The target is a thioredoxin domain-containing protein from Selaginella moellendorffii.

Target sequence: MAIQAATWWGGIQKPDKVELHPITSEEEFDRVLLDCQESNKGAVIEWMALWCRKCIYLKPKLEKLGAEFYPHINFYCVDVNCVPKSLIERASVTKMPTIQLWRNGEKQGEVIGGHQAWLVLDEVRDMLKKKR

Starting binder sequence: DERRIFRESAEEALRLWNRLMEEEDEEDEEEDRAYERALEEAAYYALRILGAEEIEPFYRWEQINRFGSLIFNGELEELLRLAQ

This is the structural model for those sequences.
């Protein structure tokens, strides 16, 4: 995981932003969920498409939001055109963007975007604070 | 004329997409709504022109996603020729 941040030994510095790591297969999706479970972290996943203006606009803002939850939540993205339909159906994604929190292999909540980015980000922040 | 509506809405969607990619501007809610309307309209008429399958309620976004992918992959001109 690439983290752009000031670092210093003796403690963990919060970065200015985190990277949304792309998940490009169902096997990788399962591996991410397992890795997060083993490290006792949440996984936030933005389900997106490259044609989706809201998704593209939201991405850098989610990266900045992710810094607020570093290192307790890892952030990812899935391009719905790069994974099997069965994964999209498994995650119950029907609109773009959809931002989901996964923990212990289970979807804990989601925010369905399509409204103003600042509102979407507030809803995501609230979800992450409430659902650890 | 369904072909004319398809062409006009597809061209509008592409124009608005290109504006986003060129400017990297602040979010513009009016443009986003216009883009979504144009894309949805283009997808609807593309399906009608091509004699396409019915849109299932649970997978409506699949049809829009397919058309949007054609825009992004640069295949829109070929789709428009087939819609002639």
């Amino acid at each position: 995981m690439a983290i752009q941040a000031a670092t210093w030994w003796g403690g963990i510095q919060k970065p200015d932003k985190v990277e949304l790591h792309p998940i490009t297969s169902e096997e990788e999706f399962d591996r991410v969920l397992l890795d997060c479970q083993e490290s006792n972290k949440g996984a936030v996943i933005e389900w997106m498409a490259l044609w989706c203006r809201k998704c593209i606009y939201l991405k850098p803002k989610l990266e900045k939001l992710g810094a607020e939850f570093y290192p307790h939540i890892n952030f990812y993205c899935v391009d719905v055109n790069c994974v099997p339909k069965s994964l999209i159906e498994r995650a119950s994604v029907t609109k773009m963007p959809t931002i989901q929190l996964w923990r212990n292999g289970e979807k804990q909540g989601e925010v369905i975007g399509g409204h103003q980015a600042w509102l979407v980000l507030d809803e995501v922040r609230d979800m992450l604070k409430k659902k650890r | 004329d369904e072909r004319r509506i398809f062409r006009e809405s597809a061209e509008e969607a592409l124009r608005l997409w290109n504006r986003l990619m060129e400017e990297e501007d602040e979010e513009d809610e009016e443009e986003d709504r216009a883009y979504e309307r144009a894309l949805e309209e283009a997808a609807y008429y593309a399906l009608r022109i091509l004699g396409a399958e019915e849109i299932e309620p649970f997978y409506r976004w699949e049809q829009i996603n397919r058309f949007g992918s054609l825009i992004f992959n640069g295949e829109l001109e070929e789709l428009l020729r087939l819609a002639q």

All structures and binding outcomes here are computed rather than measured.

Judged against the running best, at this point the starting binder, swapping glutamate 29 to valine and glutamate 36 to proline confers diminished predicted binding. In helix 2, Glu29 forms a salt bridge with target Lys54, which Glu36 only grazes. The variant has no reliable modelled placement, so either the lost charge or a helix-breaking proline could be responsible.

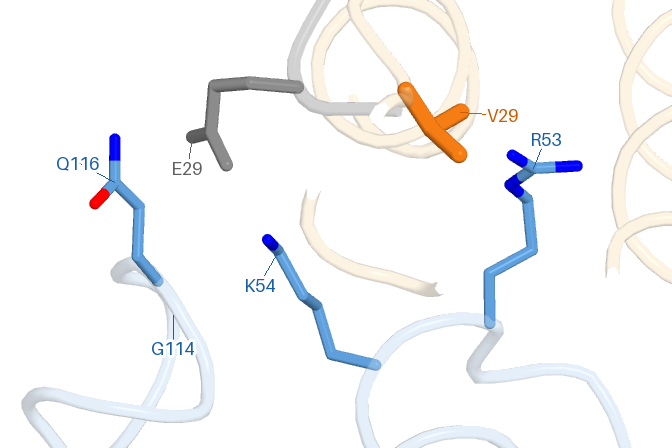
Glutamate 29 to valine, overlaid on the earlier pose near target Arg53, Lys54 and Gln116, with the old side chain gray, the new one orange and target residues blue. In every panel, a dashed line is a polar contact in that particular model; only those that persist from model to model count as bonds in the text.

Introduced into the running best, tryptophan 61 to phenylalanine produces a large gain in predicted binding. From helix 3, Trp61 rests against target Trp51 and Thr94, whereas Phe61 nestles among target Val80, Val93, Thr94, Lys95 and Met96. The smaller ring probably fits this partly hydrophobic hollow better. The swap is carried forward.

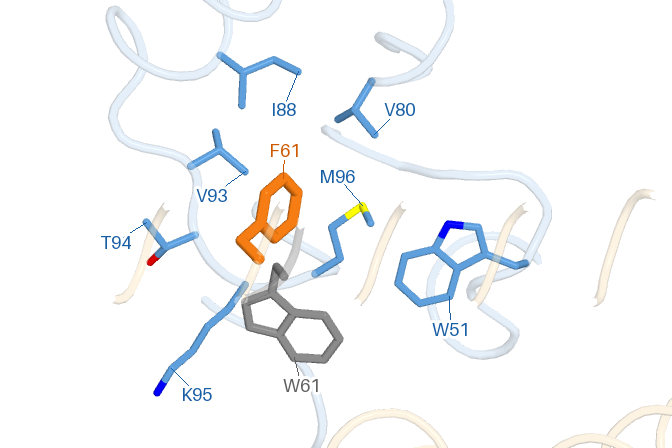
Tryptophan 61 to phenylalanine among target Trp51, Val80 and Val93 to Met96.

The next trial combines glutamate 27 to leucine, glutamate 29 to methionine, leucine 39 to isoleucine and phenylalanine 58 to leucine. The predicted verdict is a badly impaired binder. Both glutamates give up salt bridges to target Lys54, although other binder acids step in. Ile39 still meets target Trp51, but Leu58 keeps only Glu89 from the target Lys85, Ile88 and Glu89 patch that Phe58 covers. No swap can be singled out.

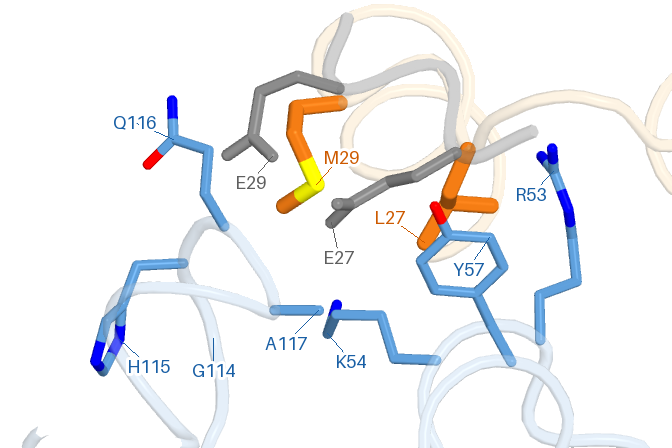
Glutamate 27 to leucine and glutamate 29 to methionine near target Lys54, Tyr57 and Gln116.

Against the target, the phenylalanine 58 to glutamate variant is predicted to perform worse than the running best. This helix 3 position loses its hold on target Lys85, Ile88 and Glu89. A likely reason is that the acid covers less surface and is repelled by Glu89.

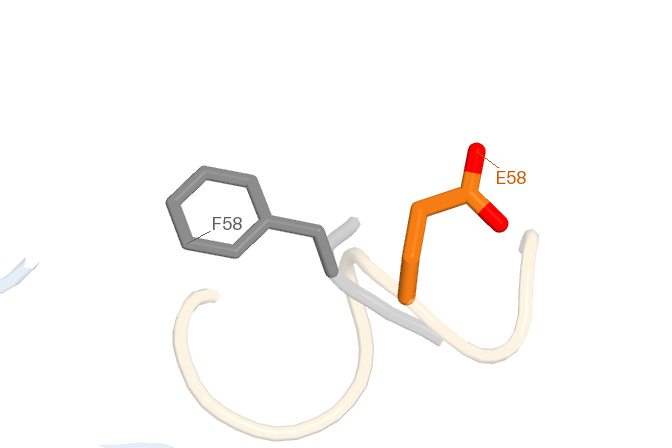
Phenylalanine 58 to glutamate, with the old binder overlaid on the new pose and no target residue near enough to draw.

Compared with the running best, leucine 39 to threonine, glutamate 62 to glycine and serine 69 to proline confer sharply diminished predicted binding. Beforehand, Leu39 touches target Trp51, Glu62 touches target Lys85, and Ser69 brushes target Trp51 and Asn81. The variant cannot be placed reliably. Glycine and proline may destabilize helix 3, though the threonine could also contribute.

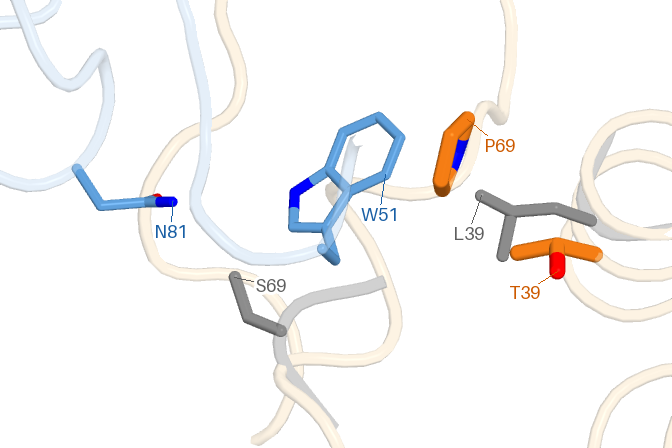
Serine 69 to proline and leucine 39 to threonine, overlaid on the earlier pose near target Trp51 and Asn81.

Made together, leucine 20 to isoleucine, methionine 21 to tyrosine and phenylalanine 72 to tyrosine produce no net change in predicted binding. In helix 1, Ile20 preserves the contact with target Arg53, while Tyr21 loses only a glancing one. Tyr72 lies against target Leu50 and Trp51 as Phe72 does. The swaps are dropped.

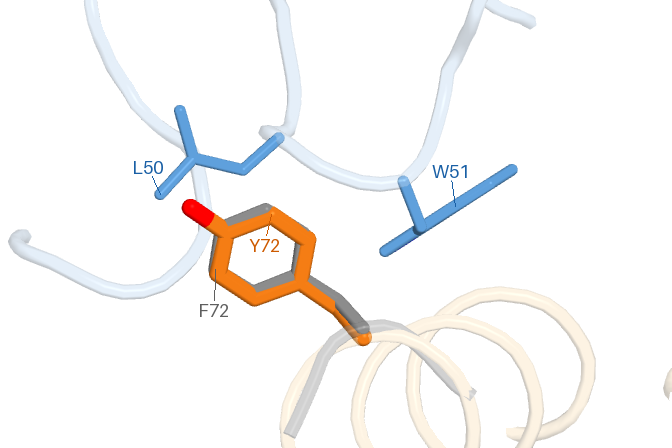
Phenylalanine 72 to tyrosine beside target Leu50 and Trp51.

For glutamate 24 to proline, glutamine 63 to methionine, serine 69 to threonine and phenylalanine 72 to glutamine, the predicted verdict is an improved binder. The binder's loop gains backbone hydrogen bonds to target Arg53 at Pro24 and Glu26, perhaps because proline stiffens it. Thr69 hydrogen-bonds to target Asn81, which Ser69 only brushes. Gln72 retains target Leu50 and Trp51, and position 63 stays off the interface. All four are kept and share the credit.

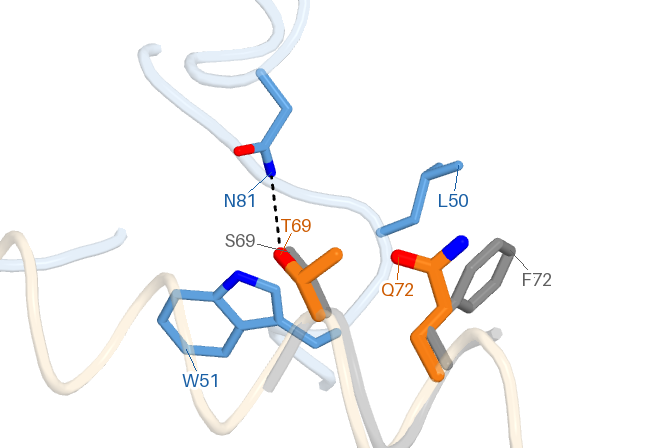
Phenylalanine 72 to glutamine and serine 69 to threonine near target Leu50, Trp51 and Asn81.

A variant with glutamate 27 to tyrosine, glutamate 29 to aspartate, phenylalanine 61 to serine and isoleucine 64 to valine is predicted to perform far worse than the running best. No dependable pose emerges. The original residues engage target Tyr57, Lys54, the Met96 hollow and Trp51, respectively. Removing the Phe61 ring is a plausible cause, though it is not tested alone.

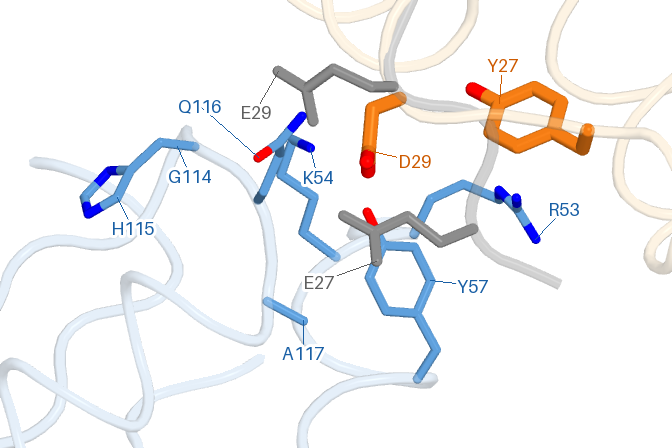
Glutamate 27 to tyrosine and glutamate 29 to aspartate, overlaid on the earlier pose near target Lys54, Tyr57 and Ala117.

Judged against the running best, glutamate 62 to glutamine confers essentially no change in predicted binding. Gln62 still leans on target Lys85 but cannot form the salt bridge, suggesting that this charge pair adds little. Glu62 stays.

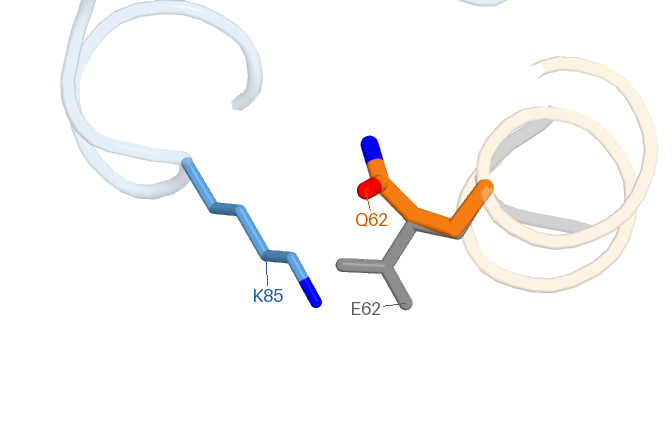
Glutamate 62 to glutamine beside target Lys85.

Introduced into the running best, phenylalanine 61 to glutamine and glycine 68 to tyrosine produce a large loss in predicted binding. Gln61 merely skims target Thr94, abandoning Val80, Lys95 and Met96. Tyr68 makes fuller contact with target Trp51 than glycine does, while binder Leu39 loses touch with that ring. The vacated hollow probably matters, but the tyrosine may also crowd the interface.

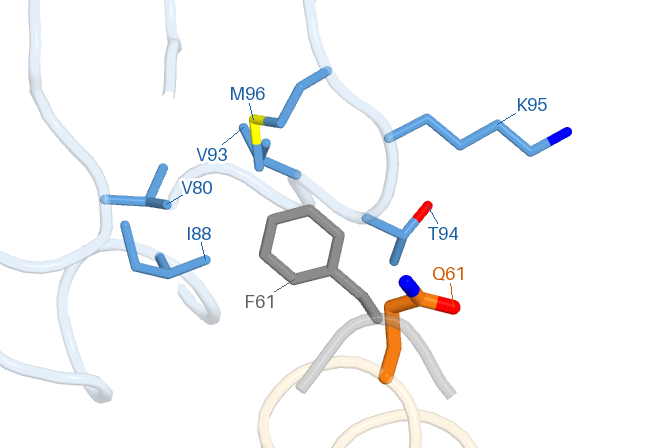
Phenylalanine 61 to glutamine near target Val80 and Val93 to Met96.

With aspartate 25 to valine and phenylalanine 58 to glutamate, the predicted verdict is an impaired binder. In the loop, Val25 settles against target Ile56 and Tyr57, which Asp25 hardly reaches. Glu58, however, again forfeits target Lys85, Ile88 and Glu89, consistent with its effect alone.

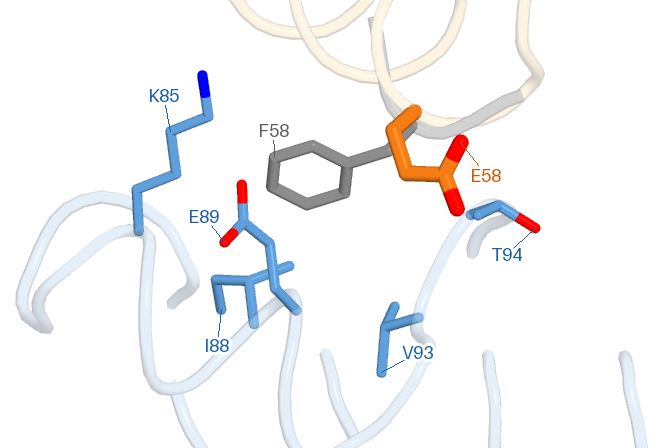
Phenylalanine 58 to glutamate near target Lys85, Ile88, Glu89 and Thr94.

Against the target, the glutamate 27 to isoleucine variant is predicted to perform on par with the running best. Ile27 keeps target Tyr57 and adds contact with Lys54. It loses the hydrogen bond to the target's Ala117 backbone, but binder Glu29 takes this over, which may explain the even result. The swap is not kept.

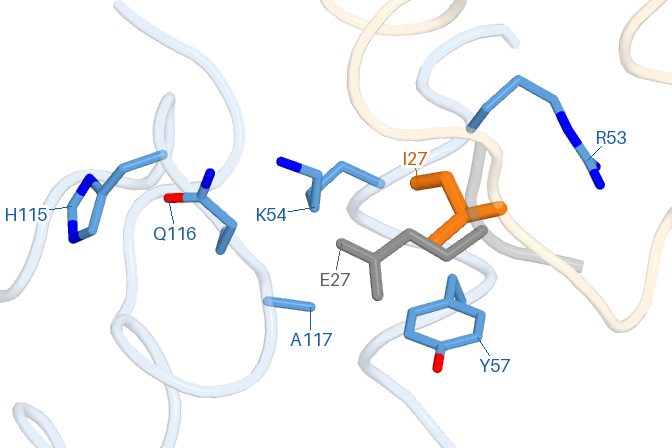
Glutamate 27 to isoleucine near target Lys54, Tyr57 and Ala117.

Relative to the running best, glutamate 27 to leucine, phenylalanine 58 to arginine and tyrosine 59 to leucine confer improved predicted binding. Leu27 lies against target Lys54 and Tyr57, and binder Glu29 again picks up the Ala117 backbone. Arg58 touches only target Glu89, covering less than the ring but offering a complementary charge. Position 59 stays clear of the target. Charge pairing may help, though no swap is isolated. All three are carried forward.

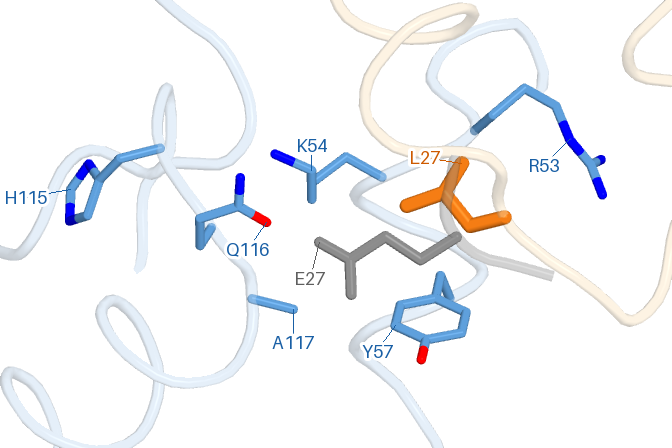
Glutamate 27 to leucine near target Lys54, Tyr57 and Ala117.

Added to the running best, tryptophan 17 to phenylalanine and glutamate 31 to valine produce a gain in predicted binding. In helix 1, Trp17 touches target Trp51, whereas Phe17 rests against target Arg53, whose flat, charged tip suits an aromatic ring. Position 31 has no lasting contact either way. Binder Pro24 and Glu29 lose polar links to the target, so the contacts do not clearly explain the gain. Both swaps are kept.

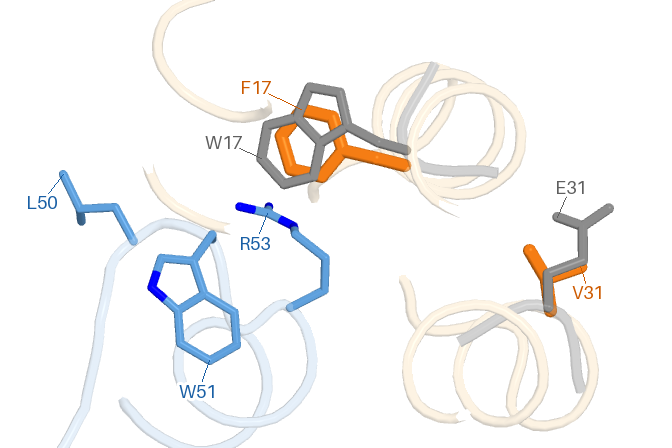
Tryptophan 17 to phenylalanine and glutamate 31 to valine, with target Leu50, Trp51 and Arg53.

For the binder swaps glutamate 2 to alanine, leucine 14 to asparagine, alanine 52 to leucine and glutamate 53 to aspartate, the predicted verdict is an equivalent binder. None of these positions holds the target before or after, which fits the result. They are not carried forward.

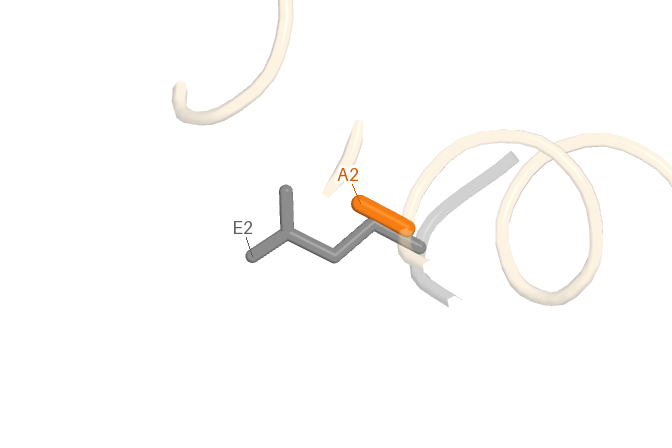
Glutamate 2 to alanine, with no target residue near enough to draw.

The variant with aspartate 32 to threonine, isoleucine 49 to alanine and glutamate 75 to arginine is predicted to perform worse than the running best. Thr32 loses the faint contact that Asp32 has with target Arg53 and Lys54, and the other two positions lie off the interface. Weaker charge attraction or a less stable fold is possible, but the contacts do not settle it.

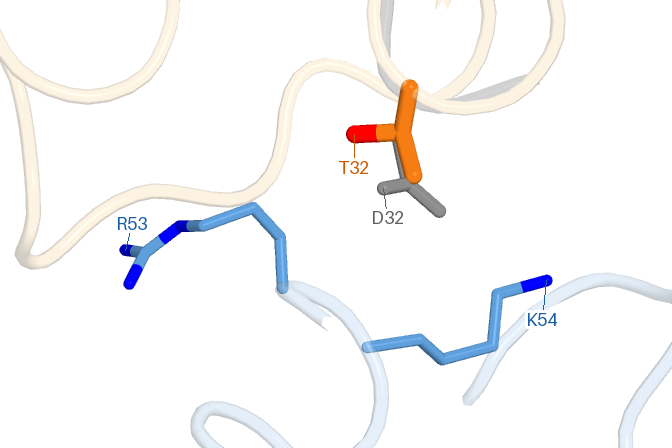
Aspartate 32 to threonine near target Arg53 and Lys54.

The overall best is the design that gains Phe17 and Val31. It has a confidently modelled interface and is predicted to bind far better than the start.

Final binder sequence: DERRIFRESAEEALRLFNRLMEEPDELDEEVDRAYERALEEAAYYALRILGAEEIEPRLRFEMINRFGTLIQNGELEELLRLAQ

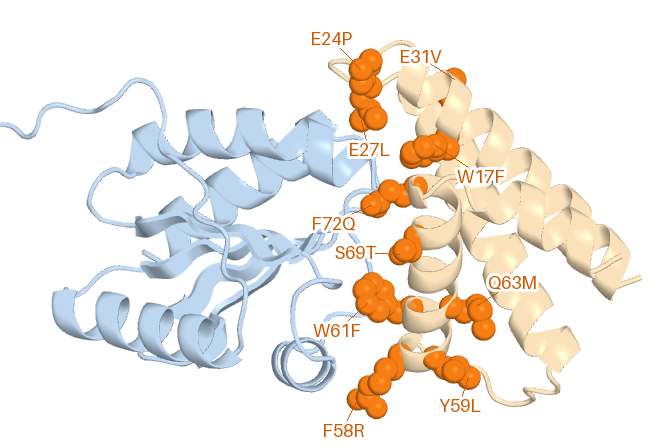
The final complex, with the target pale blue, the binder pale orange and side chains that differ from the start as orange spheres.

For this target, the predictions most clearly favor phenylalanine at binder position 61, in the hollow lined by target Val80 and Val93 to Met96. Around target Trp51, the best model has hydrophobic binder Leu39 and Ile64, with hydrogen bonds from Asn65 and Tyr35. Binder Phe17, Leu20, Met21 and Leu27 surround target Arg53, and Leu27 also reaches Lys54 and Tyr57. Binder Glu29 hydrogen-bonds to the target's Ala117 backbone, while Arg58 forms a salt bridge with target Glu89. Binder positions 27, 62 and 72 appear more forgiving. The predictions disfavor tryptophan at 61 and glutamate at 58. On evidence from combined swaps only, they also argue against polar residues at 61 and against adding proline or glycine within the interface helices.